The target was a ComEA family DNA-binding protein from Leptolyngbya sp. FACHB-261.

Target sequence: MLNDPYHRLQSLSEVEVAVRLGLVVDVNRASVDDWLRLPGISIRQARSLVSLTRAGVQFYCLEDVAGAIGAPVEQLQTLAPALRFCFYDPDGAELPVRLDPNLASSEELANLPGVDSNLAQAITHNRGQHGPYRDLADLQQRLHLPPKLTATLLHHIQF

Starting nanobody, numbered sequentially along the chain: QVQLVESGGGLVQPGGSLRLSCAASGITFSRAPVGWYRQAPGKQRELVARSYSNGVTLYADSVKGRFTISRDNDKSTVYLQMNSLKPEDTAVYYCNIRQFRSRYYVYSSSWGQGTQVTVSS

This is the structural model for those sequences.
Amino acid sequence: MLNDPYHRLQSLSEVEVAVRLGLVVDVNRASVDDWLRLPGISIRQARSLVSLTRAGVQFYCLEDVAGAIGAPVEQLQTLAPALRFCFYDPDGAELPVRLDPNLASSEELANLPGVDSNLAQAITHNRGQHGPYRDLADLQQRLHLPPKLTATLLHHIQF
Amino acid sequence: QVQLVESGGGLVQPGGSLRLSCAASGITFSRAPVGWYRQAPGKQRELVARSYSNGVTLYADSVKGRFTISRDNDKSTVYLQMNSLKPEDTAVYYCNIRQFRSRYYVYSSSWGQGTQVTVSS
């Protein structure tokens, strides 16, 4: 993995380390090369996924990706930390749809870049215990979010 | 309140056909992506099909050519026509709709209670 941008990831721990170093695959904008950085994705599967998104498909969850390539969802679970399900409004062109952390489910929050299922659950739990979030700064303080993650989320959430 | 009611499940022999329906209320149906998922005992839920408002469809590889999703916006209903059914199609089938809330640019998901499809001799 060191200094090789085309290194294919081989395990769950490699995927987790790569995510901590900034590897994120936006499933709805990914190129074939982006998909091929992930373990267990063949070139045929990568081409299929890209062909679908070019035809206007948007994947909403891991189940959609698994179904599209004929793989069991269980085989793709190790990839989930590296995957993001950003949605692009066809009429709004290039901007992804933003999530409201006061309304979104933990499943929906886990689609945000840098937000895994543990953090998504912490966001919903905190909102239930301490009330709705006022703004991104409030969310950052209450969840102790790293500044880099907070900056990334600025483009993916609204209140 | 969004409500989704699935119907049309049942017992059928291999090679048979069923048509599932999902009636939606409490939502602006015509622009919403709607879909079908299924879950067999002891397995994770999996995609079956999804219909997008622009006419595009997504099918799981395992059902391509056998299943057809369609929608009737006037009746706020999504259908799944299932032909050439196999024992491995046995599952509870769930309707899913994603509601776009344009004021906040937020998607939310709603699920039906499920309808059982059983394919056996």
């Amino acid at each position: 993995m060191l200094n090789d941008p085309y290194h294919r990831l081989q395990s769950l721990s490699e995927v987790e380390v790569a995510v901590r170093l900034g590897l994120v695959v936006d499933v709805n904008r990914a190129s074939v090369d982006d998909w091929l950085r992930l373990p267990g994705i063949s070139i045929r599967q990568a081409r299929s996924l890209v062909s679908l998104t070019r035809a206007g498909v948007q994947f909403y969850c891991l189940e959609d990706v698994a179904g599209a390539i004929g793989a069991p969802v269980e085989q793709l679970q190790t990839l989930a930390p590296a995957l993001r399900f950003c949605f692009y409004d066809p009429d709004g062109a290039e901007l992804p749809v933003r999530l409201d952390p006061n309304l979104a489910s933990s499943e929906e929050l886990a689609n945000l870049p840098g937000v895994d299922s543990n953090l998504a659950q912490a966001i919903t739990h905190n909102r239930g215990q301490h009330g709705p979030y006022r703004d991104l700064a409030d969310l950052q303080q209450r969840l102790h979010l790293p500044p880099k993650l907070t900056a990334t989320l600025l483009h993916h959430i609204q209140f | 309140q969004v409500q989704l009611v699935e119907s049309g499940g049942g017992l059928v022999q291999p090679g048979g056909s069923l048509r599932l329906s999902c009636a939606a209320s409490g939502i602006t149906f015509s622009r919403a992506p709607v879909g079908w998922y299924r879950q067999a005992p002891g397995k994770q839920r999996e995609l079956v099909a999804r219909s997008y408002s622009n006419g595009v469809t997504l099918y799981a590889d395992s059902v391509k050519g056998r299943f057809t999703i369609s929608r009737d916006n006037d009746k706020s209903t999504v259908y799944l026509q299932m032909n050439s059914l196999k024992p491995e199609d046995t599952a509870v089938y769930y309707c899913n709709i994603r509601q776009f809330r344009s004021r906040y640019y937020v998607y939310s998901s709603s699920w039906g209670q499920g309808t059982q499809v059983t394919v056996s001799s």

All structures and binding effects were computed rather than measured, and may be mistaken.

## Variant 1: Y107R, S108Y

Y107R with S108Y was disfavored by the calculation, so the starting design remained the incumbent. In the binder's CDR3, Y107 had rested against target F87 and V97, while S108 had no consistent partner. The variant could not be placed reliably. Arginine may have suited this nonpolar patch poorly, but its effect was not separated from the added bulk at 108.

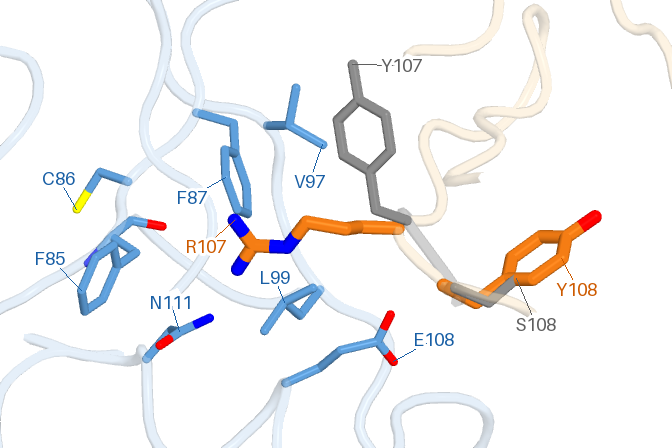
Y107R and S108Y overlaid on the earlier pose near target F87 and V97, with old side chains gray, new ones orange and target residues blue. Each close-up shows one of several predicted models, with close polar atoms joined by dashes; the text follows the consensus of the predictions, so the two can differ.

## Variant 2: P33R, V56P

The P33R and V56P variant was predicted to bind more weakly. Binder P33, in CDR1, had lain against target Y60, and binder V56, in CDR2, against target G56 and V57. No dependable pose emerged. Arginine could have crowded the tyrosine, or proline could have distorted CDR2.

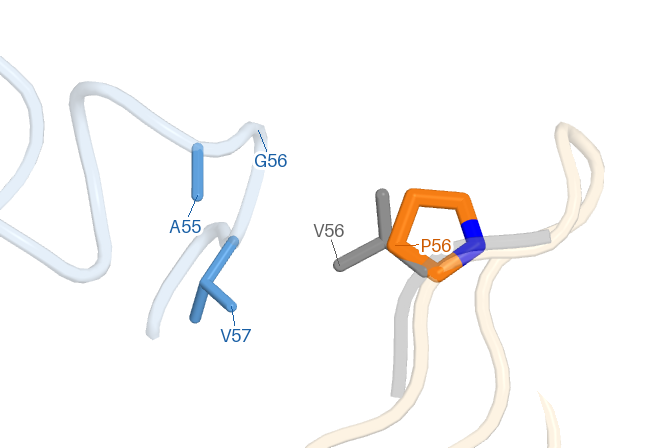
V56P overlaid on the earlier pose beside target A55, G56 and V57.

## Variant 3: R31Q, Y52L

With R31Q and Y52L, the modelled interface deteriorated. Binder R31 had formed a salt bridge with target D91, and binder Y52 had covered target V57, Q58 and Y60, hydrogen-bonding to the Q58 backbone. The new pose was uncertain, but glutamine lacks the charge and leucine the hydroxyl that these polar interactions need.

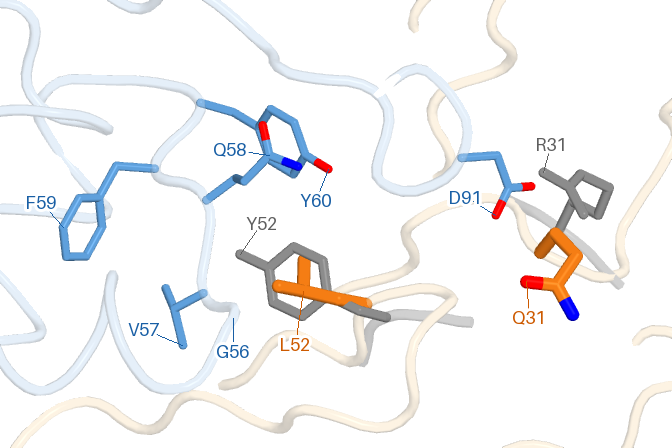
Y52L and R31Q overlaid on the earlier pose with target V57, Q58, Y60 and D91.

## Variant 4: P33R, Y104F

Pairing P33R with Y104F made binding less likely, by the model, and left the complex poorly defined. Binder Y104, in CDR3, had only grazed target D100 and L103, and phenylalanine merely removed its hydroxyl. Arginine beside target Y60, shared with variant 2, was the likelier cause, though it was not isolated.

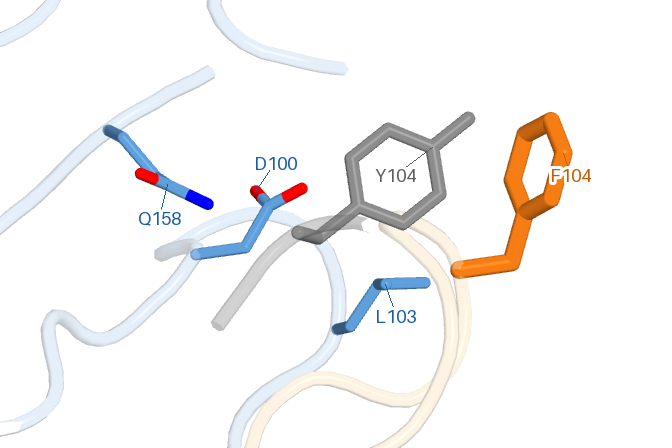
Y104F overlaid on the earlier pose near target D100 and L103.

## Variant 5: L58N, Y105F, S108V

Together, L58N, Y105F and S108V were predicted to be deleterious. Binder L58, in CDR2, had sat against target L52, V57 and F59, whereas binder Y105 only brushed target V97 and binder S108 had no regular contact. No trustworthy pose resulted, possibly because an amide suited that hydrophobic cluster poorly.

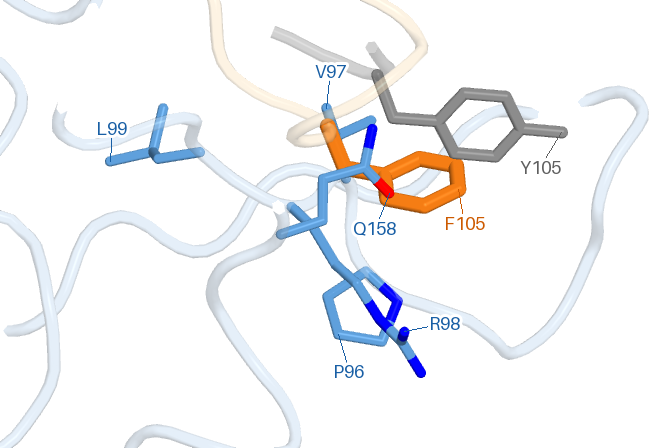
Y105F overlaid on the earlier pose near target V97 and R98.

## Variant 6: R50E, Y52H, N54D

The calculation disfavored the CDR2 changes R50E, Y52H and N54D and gave no clear binding mode. Binder R50 had leaned on target Y60 and paired with target D64, so glutamate there may have been repelled. Histidine also shortened binder Y52, and aspartate added negative charge at the fringe near target G56.

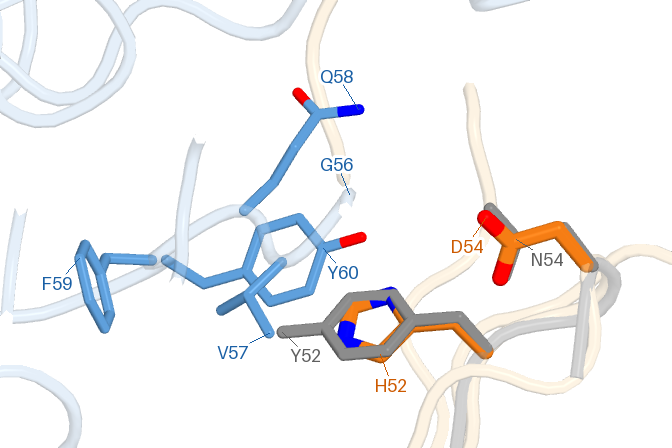
Y52H and N54D overlaid on the earlier pose along target G56 to Y60.

## Variant 7: Y104R, Y105W

Y104R with Y105W was less likely to bind, by the model. Both binder tyrosines had been peripheral, Y104 near target D100 and L103, and Y105 near target V97. Those faint contacts did not explain why the pose became unreliable.

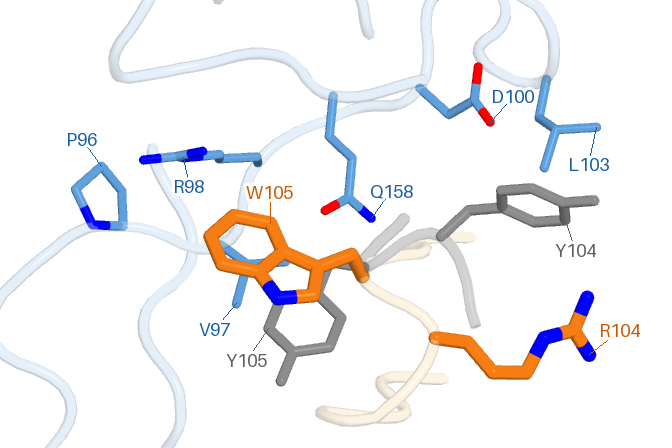
Y105W and Y104R near target V97, D100 and L103.

## Variant 8: L58Q, Y107H, S108H

Weaker binding was predicted for L58Q, Y107H and S108H, with no convincing placement. Binder L58 and Y107 had each covered a nonpolar target patch, one around L52 and F59, the other at F87 and V97. More polar replacements may have matched these less well; binder S108 had no stable contact to lose.

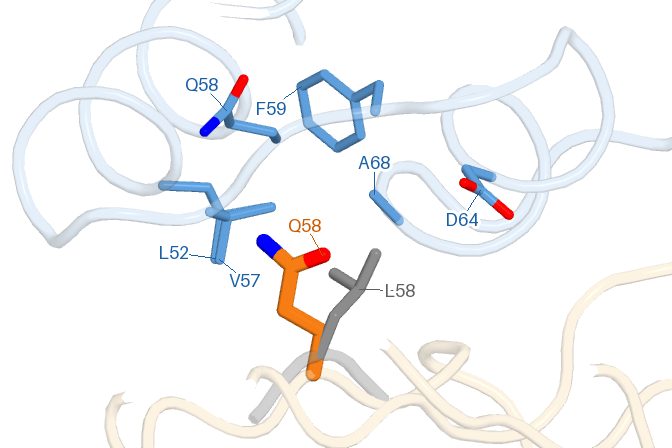
L58Q overlaid on the earlier pose among target L52, V57 and F59.

## Variant 9: Y52H, L58I

The modelled interface deteriorated with Y52H and L58I, and the binder's position became uncertain. Histidine may have been too short to reproduce the bond from binder Y52 to the target Q58 backbone. Isoleucine kept binder position 58 hydrophobic but branched closer to the main chain.

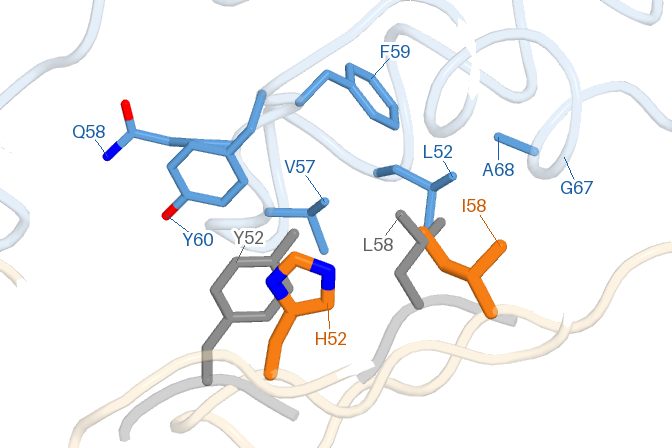
L58I and Y52H with target L52, V57, Q58 and Y60.

## Variant 10: L58I, Y104L

L58I combined with Y104L was disfavored by the calculation, which produced no credible pose. Because binder Y104 had scarcely reached the target, the result suggested that side-chain shape mattered against target L52, V57 and F59, although an effect on CDR3 remained possible.

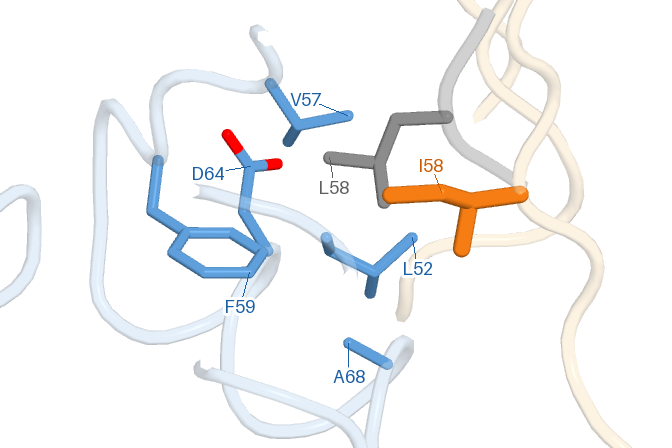
L58I beside target L52, V57 and F59.

## Variant 11: Y104H, S109G

The changes Y104H and S109G were predicted to be deleterious. Binder Y104 had skimmed target D100 and L103, and binder S109 had no lasting contact. The contacts offered no explanation for the loss of a well-defined pose.

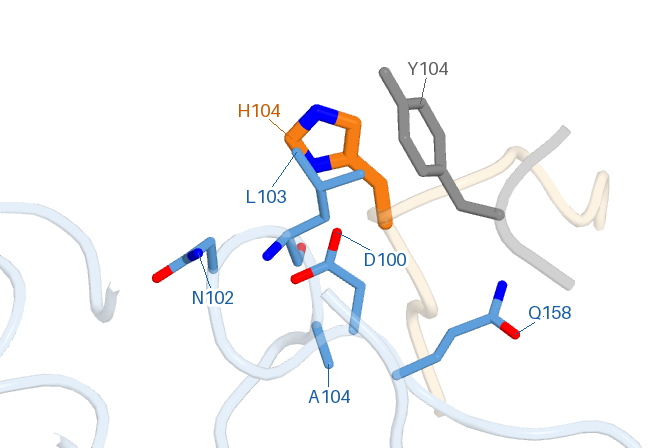
Y104H overlaid on the earlier pose near target D100 and L103.

## Variant 12: P33S, Y104G

P33S with Y104G was predicted to bind much more tightly and became the incumbent. Binder S33 gave up proline's contact with target Y60, while the G104 backbone hydrogen-bonded to target Q158. Glycine may have let CDR3 approach more closely than larger residues allowed, although neither change was tested alone.

Elsewhere, binder N54 bonded to the target A55 backbone, binder R98 formed a salt bridge with target D64, and binder F100 reached target Y88. Binder Y37, L47 and R50 lost packing against target C61, D64 and Y60, respectively.

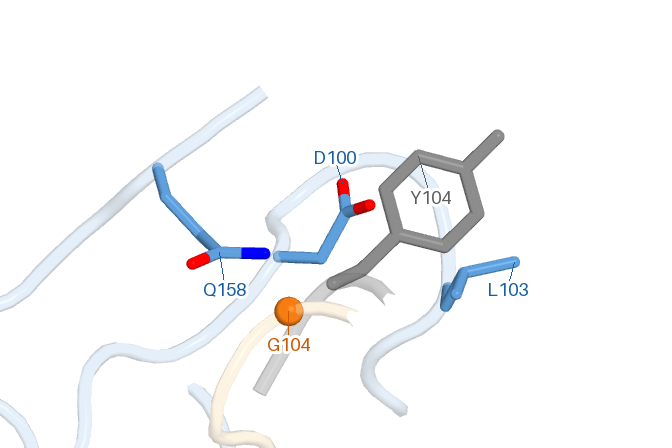
Y104G near target D100, L103 and Q158.

## Variant 13: R31K, Y107V

Against the new incumbent, R31K with Y107V was predicted to bind more weakly. Binder V107 retained tyrosine's contacts with target Y60 and F87, and binder L47 regained target D64, but binder K31 hardly reached target D91. The lost salt bridge was the plausible cost, suggesting that arginine's reach mattered as well as its charge.

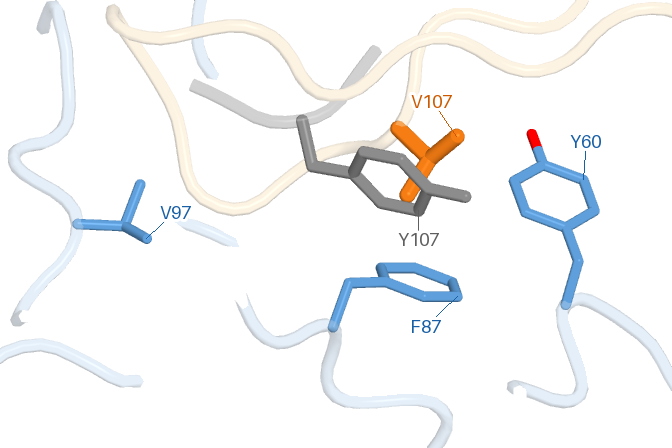
Y107V beside target Y60, F87 and V97.

## Variant 14: Y52L, L58F, S109V

Y52L, L58F and S109V made binding far less likely, by the model, and no reliable complex was obtained. In the incumbent, binder Y52 met target V57, and binder L58 met target L52 and A68. Binder S109 lay against target Y60 and made a backbone hydrogen bond to target E108. Reshaping these occupied sites together may have spoiled the fit.

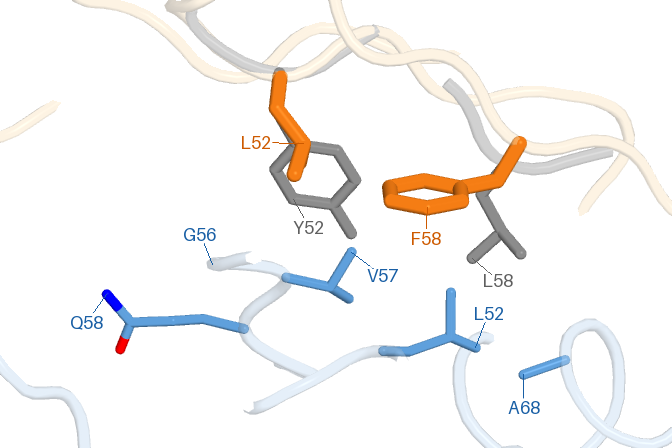
L58F and Y52L overlaid on the earlier pose near target L52, V57 and A68.

## Variant 15: T57D, Y107G

T57D with Y107G was favored by the calculation and was carried forward. Binder position 57 had no persistent contact before or after. Binder G107 surrendered the packing against target Y60 and F87 and only skirted target L103 and E108.

Binder S33 and R50 now met target Y60, and binder L47 met target D64. Binder Q44 and N54 lost their hydrogen bonds to target Q77 and A55, and binder L58 left target A68. Removing the ring may have let the binder resettle around target Y60, though the aspartate could also have contributed.

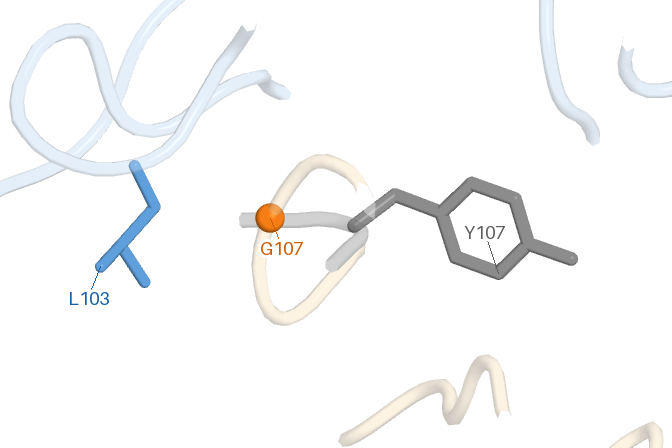
Y107G near target L103, with the old binder overlaid on the new pose.

## Variant 16: V34G, V56N, R98V

The modelled interface improved with V34G, V56N and R98V, making this variant the incumbent. Binder position 34 remained without a regular partner. Binder N56 replaced valine's packing on target A55 with a hydrogen bond to its backbone. Binder V98 gave up a salt bridge, by then with target E108, but kept target Y60 and added F87.

Binder Y37 gained packing on target C61 and E63, and binder N54 bonded to the target G56 backbone. Binder L47 lost target D64, and binder L58 lost target V57 and F59. An amide beside exposed backbone and a nonpolar group beside aromatic rings both plausibly helped, but their contributions were not separated.

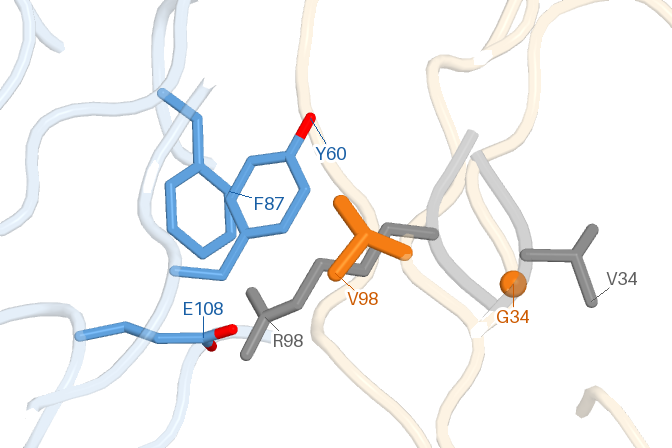
R98V and V34G with target Y60, F87 and E108.

## Variant 17: R50H, S53Y, Y105G

The calculation strongly disfavored R50H, S53Y and Y105G, leaving the pose unresolved and the incumbent in place. Binder R50 had rested on target Y60, while binder S53 just grazed target P90 and binder Y105 brushed target V97, R98 and Q158. Shortening the arginine or crowding CDR2 with tyrosine may have been responsible.

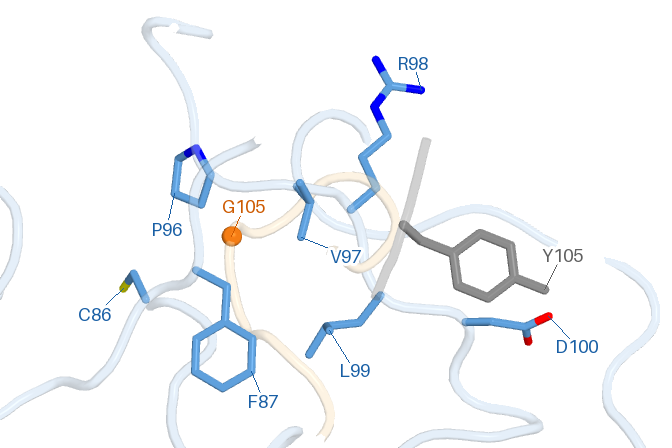
Y105G overlaid on the earlier pose near target V97 and R98.

## Final design and target preferences

Variant 16 was the best overall, carrying P33S, V34G, V56N, T57D, R98V, Y104G and Y107G. It was predicted to bind much more tightly than the start, with a confidently modelled interface.

Final sequence: QVQLVESGGGLVQPGGSLRLSCAASGITFSRASGGWYRQAPGKQRELVARSYSNGNDLYADSVKGRFTISRDNDKSTVYLQMNSLKPEDTAVYYCNIVQFRSRGYVGSSSWGQGTQVTVSS

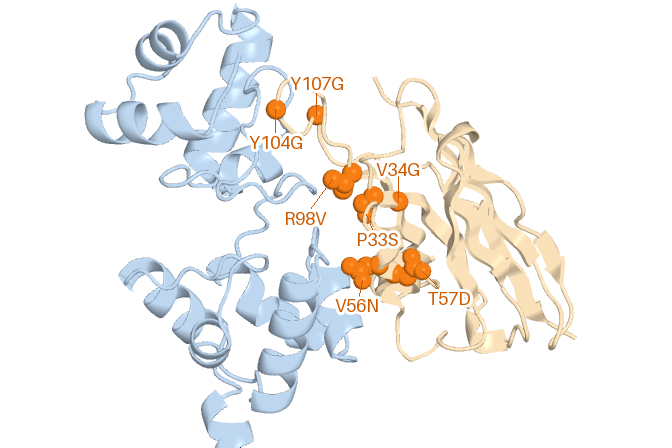
The final complex, with the target pale blue, the binder pale orange and side chains that differ from the start as orange spheres.

The predictions favored covering target Y60, which met binder S33, R50, Y52, V98 and F100. Nonpolar side chains suited the neighboring surface: binder V98 and F100 shared target F87, and F100 extended over target Y88 to P90 and V97. Acidic target sites favored arginine, with binder R31 at D89 and D91 and framework R45 at E63, while framework Y37 hydrogen-bonded to target D64. Polar CDR2 side chains suited the target backbone, with binder N56, N54 and Y52 bonding to A55, G56 and Q58, respectively. Binder L58 supplied hydrophobic contact with target L52.

Favored designs also had glycine at binder positions 104 and 107 and serine at 33. The predictions argued against arginine at 33 and against replacing binder R31, R50, Y52 or L58, even with similar residues. Because every variant combined changes, these preferences remained inferences.